Tuning a nanobody against a DUF2147 protein

The starting design is a 125-residue nanobody that rests against the strands and neighbouring loops of a DUF2147 domain-containing protein from Rhodobacterales. Every structure and binding outcome here is a computer prediction, and none comes from an experiment.

Target sequence: MKPRAHSWAYAAFLICGVLYGGSAEAQAQSLAEALAGDWVGTGTLANGYEAVPQTGRCRVEIAQGEDKAVLDITGTCAIPSGRSRFALRAVLDGDNRVRAAARANGVEGTTQYAGTVTRTGLDIVSRAPIILDDAQFQSRFVIKLPAKNAFRMLHWLQPADAASARQTLAMDFQRKQGMP

Starting nanobody: QVQLVESGGGSVQAGGSLRLSCAASGRTISAYDMAWFRQAPGKERENVAVISSSGGSTYYAESVKGRFTISRDNAKNTVYLQMNSLKPEDTAVYYCAAVLLSLGIPVKPSEVLYWGQGTQVTVSS

In silico complex, binder last:
């Protein structure tokens, strides 16, 4: 007779899910798992739309919540002209969708984002203008994960009055070394 | 998607108590800061309470501080508003709201991701 009643039925369903290469939710969870940890980044940061980009460093902690589709990013970046702190919480949802909210010094209130997520990154845009330096901007935030131990973080500001978007952050991250 | 359904509203005499519940479905609320708003006829929505996603921080509007208590049970996917010492001024439709990240109180309506349909609370003098 058949093995225990649950084993074959569950295996068939699990195999079917695996055969599709995973759902959109599994792709989002795969990105969150790959990003989790402590990271040190170097690259460029401009402290506003009109600011000249400066060489800088960021430290970022990325954690999954109790819900595996939730991602918390906290970070500190430093350039010669100052330091900034930011936090972002994202829900990496089905249908390759993401919603996120962030705060950062210099920006009034929280910034609400929506966009897309895959196994290799996310691309989110502010749902309403942000206010920075008494002006309104659209904010775009991108993560690219080209390798398991490296990712790139990018940010752009675009003024509400149709001026060109300017890249204000381009950081390449590596996992923080625990032992020499 | 999260769906939020409030319950526990009704009529009560001044000085009485009510407990509102907000049942969530579609996703666990553990990802969200949760809030209660209220709207009296002819007035704008007012954020009256906020609770952080972990439940570790709570915030209240001055008009309800000491009388209202927000709480959450993430295992039951539910948020509560215990309303004590009710006054006629508390009469309103009460809305549950999910927010991905808040700075405490007040949460702006524009920061709300999901709204409930509301439940009526009426406090008679």
């Amino acid at each position: 007779m058949k093995p225990r009643a649950h084993s074959w039925a569950y295996a068939a369903f699990l195999i079917c899910g695996v055969l599709y290469g995973g759902s959109a939710e599994a792709q989002a969870q795969s990105l969150a798992e790959a990003l989790a940890g402590d990271w040190v980044g170097t690259g460029t940061l401009a402290n506003g739309y009109e600011a000249v980009p400066q060489t800088g460093r960021c430290r970022v902690e990325i954690a999954q919540g109790e819900d595996k589709a939730v991602l918390d990013i906290t970070g500190t970046c430093a350039i010669p002209s100052g330091r900034s702190r930011f936090a972002l919480r994202a829900v990496l949802d089905g249908d390759n969708r993401v919603r996120a909210a962030a705060r950062a010094n210099g920006v009034e209130g929280t910034t609400q984002y929506a966009g897309t997520v895959t196994r290799t990154g996310l691309d989110i845009v502010s749902r309403a203008p942000i206010i920075l330096d008494d002006a309104q901007f659209q904010s775009r935030f991108v993560i690219k994960l080209p390798a398991k131990n490296a990712f790139r973080m990018l940010h752009w500001l675009q003024p509400a009055d149709a001026a060109s978007a300017r890249q204000t952050l381009a950081m390449d991250f590596q996992r923080k070394q625990g032992m020499p | 998607q999260v769906q939020l359904v409030e319950s526990g509203g009704g009529s009560v005499q001044a000085g009485g108590s009510l407990r509102l519940s907000c049942a969530a479905s579609g996703r666990t609320i553990s990802a969200y800061d949760m809030a209660w708003f209220r709207q009296a006829p002819g007035k704008e929505r007012e954020n009256v309470a906020v609770i952080s996603s972990s439940g570790g921080s709570t915030y209240y509007a001055e008009s309800v501080k000491g009388r209202f208590t927000i709480s959450r049970d993430n295992a039951k996917n539910t948020v509560y508003l215990q309303m004590n010492s009710l006054k006629p001024e508390d009469t309103a439709v009460y809305y549950c709201a999910a927010v991905l990240l808040s700075l405490g109180i007040p949460v702006k309506p524009s920061e709300v991701l999901y709204w409930g349909q509301g439940t009526q609370v009426t406090v008679s003098s």

Residues are numbered sequentially along each chain, not by an antibody scheme. The binder's CDR3 loop supplies most of the interface. Its Leu100 lies across the target's Arg89, Val91 and Arg99 through Ala101, while its Leu101 covers target Ala101 and Ala102. Binder Leu103 meets target Arg103, Gly109 and Thr110, binder Glu111 hydrogen-bonds to that threonine, and binder Leu113 leans on target Arg99. From CDR1, Arg27 forms salt bridges with target Asp67 and Asp93, while Ala31 and Tyr32 touch target Val70 and Val91, respectively.

Each candidate is built from, and compared with, the best design so far, called the template. All mutations are in the binder.

1. Does S30D with L100I and S110T improve on the template? No, it is a large predicted step backward. Binder Ser30 and Ser110 only graze the target, whereas Leu100 sits snugly on its strands, and the candidate has no reliable pose. Isoleucine branches closer to the backbone and may fit that patch poorly, though the other mutations could share the blame.

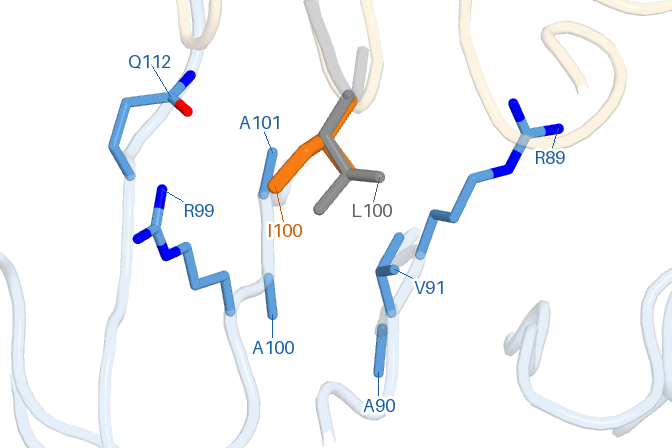
L100I, with the old side chain in gray, the new one in orange and target residues, including Arg89, Val91 and Arg99, in blue. In every panel, a dashed line is a polar contact in that particular model; the discussion ignores those that don't recur across predictions.

2. Is L100W with S110D and L113G a gain, a loss or neutral? A heavy loss, as computed. Binder Leu100 and Leu113 both rest against target Arg99 in the template, but the candidate cannot be placed with confidence. Tryptophan may be too bulky for the site, while glycine leaves no side chain to pack.

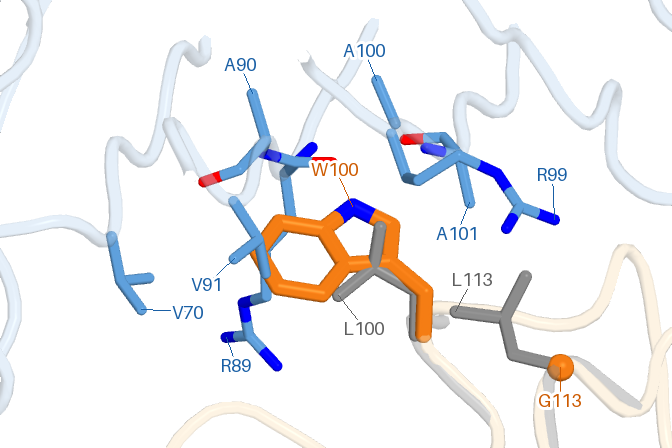
L100W and L113G, laid onto the template's pose, near target Arg89, Val91 and Arg99.

3. Is Y32F with L103A likely to gain or lose affinity? It is predicted to gain, and both mutations enter the template. Binder residue 32 leaves target Val91 and just brushes Arg89, and Ala103 keeps only a light touch on target Thr110. Meanwhile, binder Leu101 reaches target Ala87, and the backbone of binder Ser102 hydrogen-bonds to target Arg103. The smaller alanine may let its neighbours settle closer.

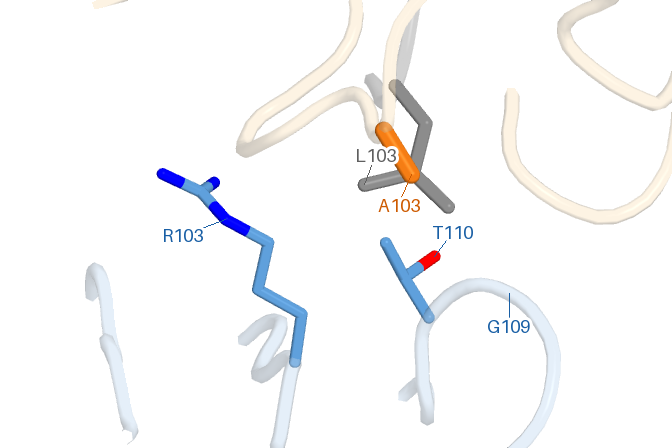
L103A beside target Arg103, Gly109 and Thr110.

4. A quick check on S53Y with L101Y: gain, loss or wash? A large predicted loss. Binder Ser53 hydrogen-bonds to target Arg89, which its replacement hardly reaches. Binder Tyr101 picks up target Arg103 but gives up Leu88 and Ala102, suggesting that a rigid ring follows this surface less well than leucine.

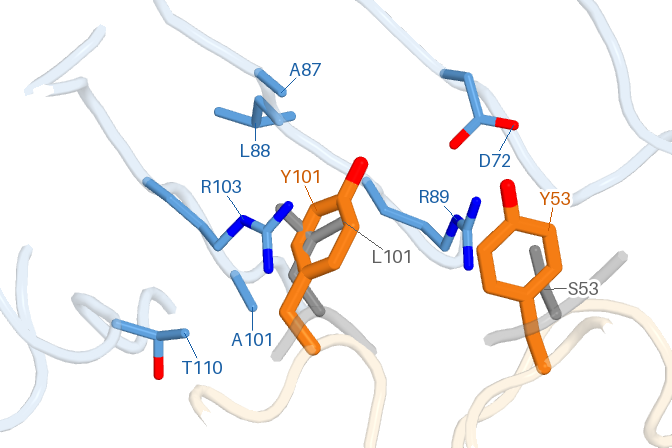
L101Y and S53Y with target Ala87, Arg89, Ala101 and Arg103.

5. Does R27W with L113Y make a stronger binder or a weaker one? A much weaker one, by prediction. Binder Arg27 has a salt bridge to target Asp67 and a hydrogen bond to the backbone of target Leu92, while tryptophan finds no lasting contact. Binder Tyr113 keeps target Arg99 and adds Val91, but binder Leu100 loses its packing against target Arg89. The missing charge pair is a plausible cause.

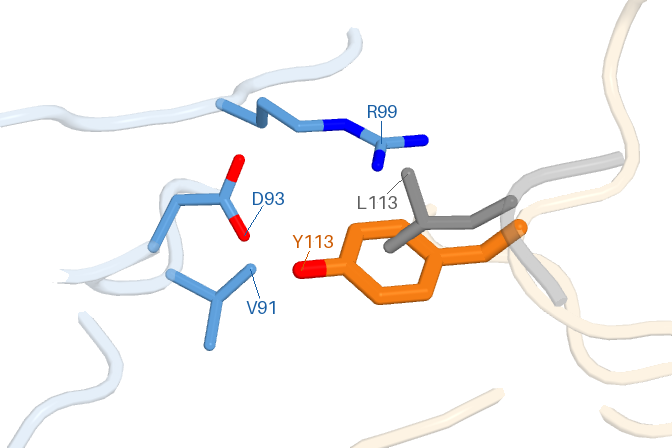
L113Y near target Val91, Asp93 and Arg99.

6. Does A103T with E111S retain, exceed or fall short of the template's binding? It is expected to fall far short. Binder Ala103 only skims target Thr110, but Glu111 hydrogen-bonds to that residue, including its backbone. No convincing pose emerges after the change, perhaps because serine is too short to make those bonds or threonine crowds the loop.

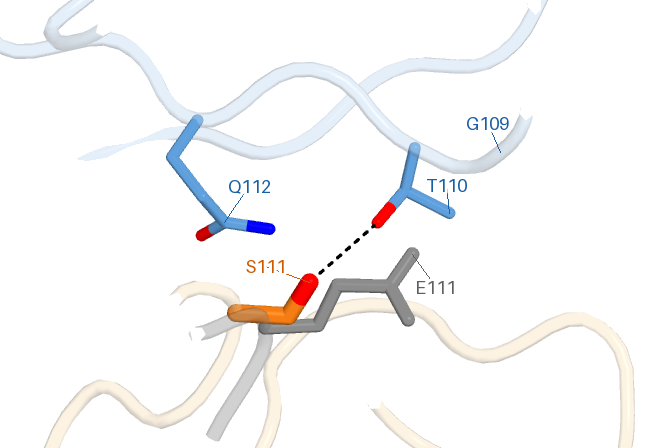
E111S beside target Gly109, Thr110 and Gln112.

7. Is I105T with L113Y an improvement? Yes, a predicted improvement, and both mutations carry forward. Binder residue 105 has no stable contact before or after. Where Leu113 meets only target Arg99, the larger tyrosine also lies against the target's Gln112, Tyr113 and Arg127. It hydrogen-bonds to the backbone of target Tyr113 and, through its own backbone, to Arg127. The pose shifts: binder Arg27 trades target Asp67 for Asp95, and target Thr110 loses a bond to binder Glu111 but gains one to the Leu101 backbone. Candidate 5 also carries L113Y, so R27W now looks the likelier problem there, although I105T may be helping here.

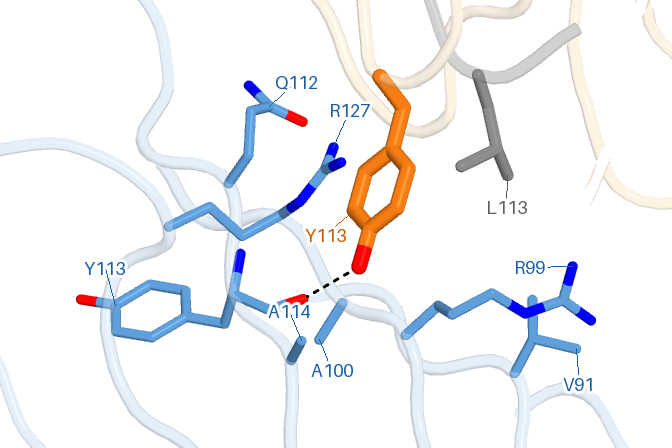
L113Y among target Arg99, Gln112, Tyr113 and Arg127.

8. Should L101Q with A103V and Y114W count as a gain, a loss or neutral? A major loss in the prediction, with no dependable pose. In the template, binder Leu101 covers target Ala101 through Arg103 and Thr110, and binder Tyr114 hydrogen-bonds to target Arg99. Glutamine may be too polar for the alanine patch, valine adds bulk nearby, and tryptophan lacks tyrosine's hydroxyl.

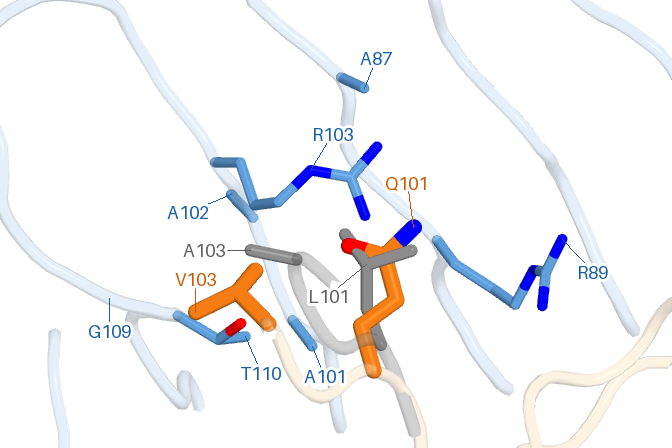
L101Q and A103V with target Ala101, Ala102, Arg103 and Thr110.

9. Is affinity likely to rise or fall with L101K, S110Y and V112I? It is predicted to fall sharply. The binder shifts, and its residues 110 and 112 gain backbone hydrogen bonds to target Arg127 and Arg99, respectively. But Lys101 only grazes the surface that leucine covers, and loses the backbone bond to target Thr110. The new bonds apparently cannot make up for the lost packing.

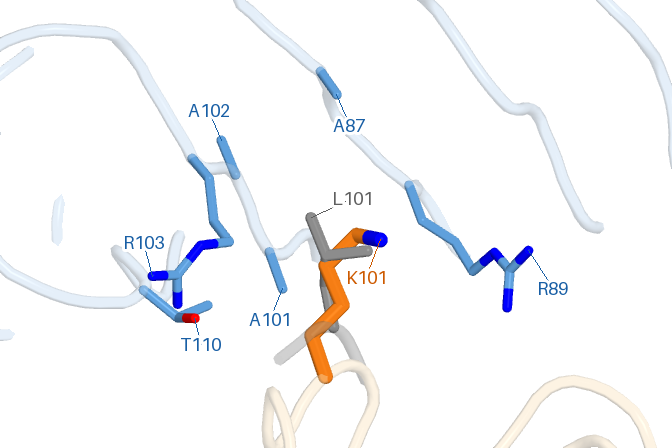
L101K near target Arg89, Ala101 and Thr110.

10. What about F32Q with S102T and Y113E: gain, loss or wash? A steep computed loss. Binder Glu113 forms a salt bridge with target Arg99 but abandons the tyrosine's other partners. Binder Gln32 hardly touches that arginine, against which phenylalanine packs, while Thr102 keeps the backbone bond to target Arg103. Binder Arg27 also loses target Asp95. A new charge pair seems a poor substitute for broad aromatic contact.

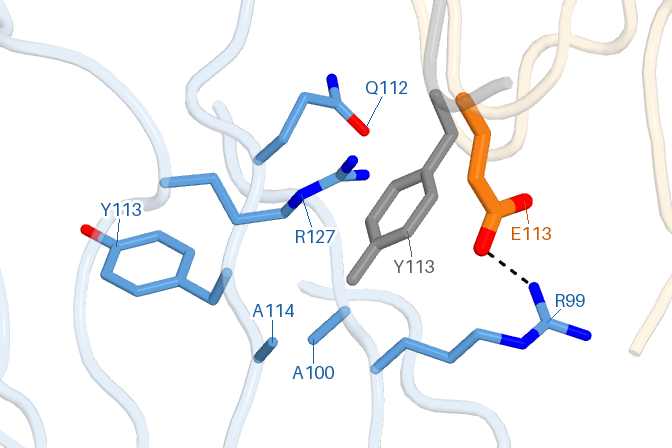
Y113E with target Arg99, Gln112, Tyr113 and Arg127.

11. Which better describes A103T with S110N, stronger or weaker? Weaker, as modelled. Binder Thr103 presses on target Arg103, which alanine only brushes, and residue 110 stays at the margin. The pose moves, returning binder Arg27 from target Asp95 to Asp67, and binder Leu100 swaps its packing on target Arg89 for a backbone bond. Extra bulk at 103 may nudge the loop out of place.

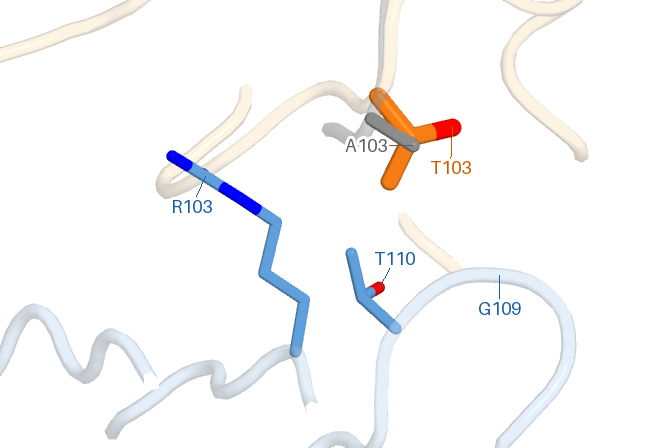
A103T beside target Arg103, Gly109 and Thr110.

12. Does S53G with L101I match, beat or trail the template? Its predicted binding trails far behind. Glycine removes a faint contact with target Arg89. Binder Ile101 keeps the backbone bond to target Thr110 and exchanges target Ala102 for Leu88 and Arg89. These modest differences do not explain so large a drop.

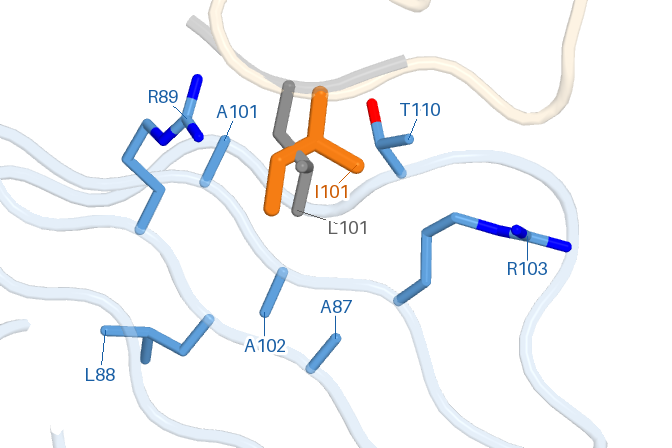
L101I among target Leu88, Arg89, Ala101, Ala102 and Thr110.

13. Does F32Y with D33E and S102R improve on the template? Yes, binding is predicted to improve, and all three mutations are kept. The binder's restored Tyr32 lightly touches target Val91 and Arg99, where phenylalanine packs against Arg99. Residue 33 still has no steady partner, and Arg102 makes the same backbone bond to target Arg103 as serine. The contacts leave this gain unexplained.

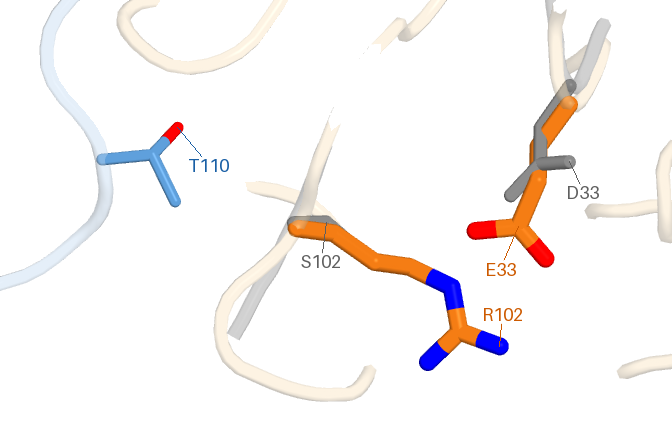
S102R and D33E, shown with target Thr110.

14. Is L101R with E111D a gain, a loss or neutral for binding? A large predicted loss, without a trustworthy pose. Binder Leu101 covers target Ala87, Ala101 and Ala102, and both it and Glu111 hydrogen-bond to target Thr110. Arginine probably suits those small nonpolar residues poorly, and the shorter aspartate may not reach the target's backbone.

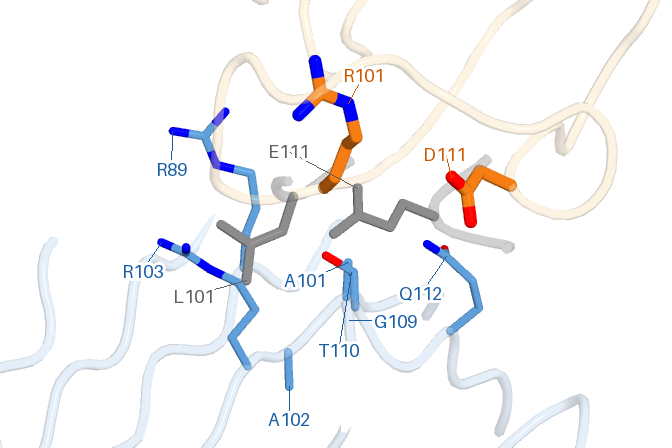
L101R and E111D near target Ala101, Ala102, Gly109 and Thr110.

15. Is R27V with L100N and Y114R likely to gain or lose affinity? It is expected to lose a great deal, and its placement is uncertain. Valine cannot reproduce binder Arg27's salt bridge to target Asp93, and asparagine puts a polar group where leucine meets target Val91, Ala100 and Ala101. The new arginine may also repel target Arg99, the hydrogen-bond partner of binder Tyr114.

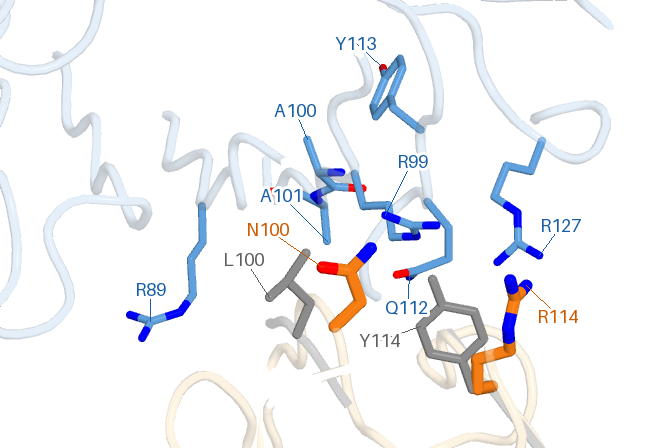
L100N and Y114R, laid onto the template's pose, with target Arg89, Arg99 and Ala101.

16. Does Y32F with L101K retain, exceed or fall short of the template's binding? It falls far short in the prediction, and no clear pose is found. Binder Tyr32 makes only glancing contacts, whereas Leu101 covers the target's alanine patch. Since earlier templates tolerate Phe32, the charged lysine is the likelier cause.

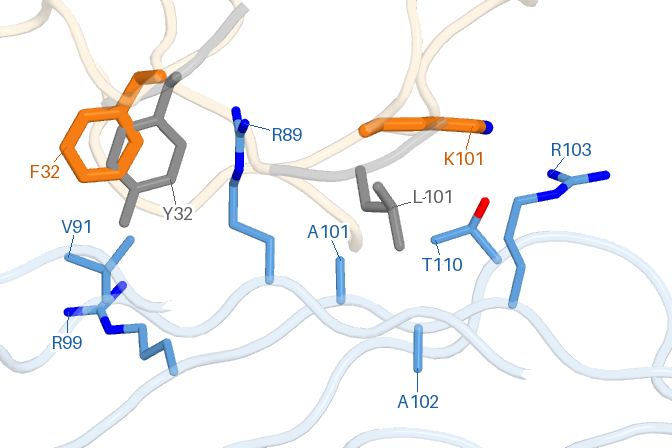
L101K and Y32F with target Val91, Arg99, Ala101 and Ala102.

The best design overall is candidate 13, which differs from the start by D33E, S102R, L103A, I105T and L113Y. It is predicted to bind far better than the starting nanobody, with a confidently modelled interface.

Final sequence: QVQLVESGGGSVQAGGSLRLSCAASGRTISAYEMAWFRQAPGKERENVAVISSSGGSTYYAESVKGRFTISRDNAKNTVYLQMNSLKPEDTAVYYCAAVLLRAGTPVKPSEVYYWGQGTQVTVSS

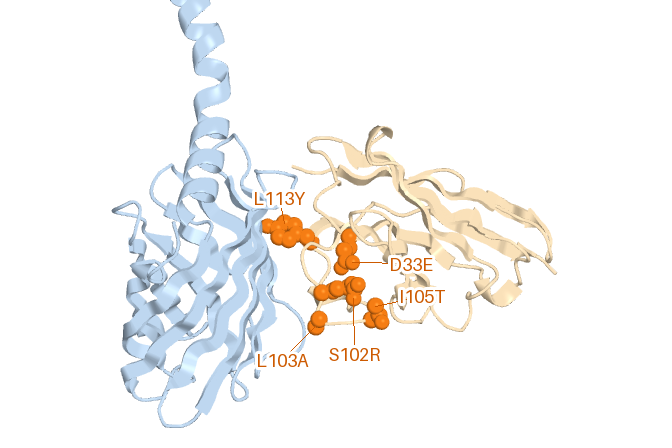
The final complex, with the target in pale blue, the binder in pale orange and side chains that differ from the start as orange spheres.

For this target, the predictions favor leucines at binder positions 100 and 101, lying over the target's Val91 and strand alanines. They favor a small alanine at 103, and a tyrosine at 113 that reaches from target Arg99 to Arg127. Polar contacts surround this core: binder Arg27 pairs with a target aspartate, Glu111 bonds to target Thr110, Tyr114 bonds to target Arg99, and the backbone at 102 bonds to target Arg103.

Every candidate combines mutations, so preferences at single positions remain inferences. Still, the predictions argue against replacing either leucine, whether with a charged, polar or aromatic residue or even isoleucine. They also disfavor enlarging Ala103, shortening Glu111, and giving up the binder's Arg27 or its tyrosines at 113 and 114.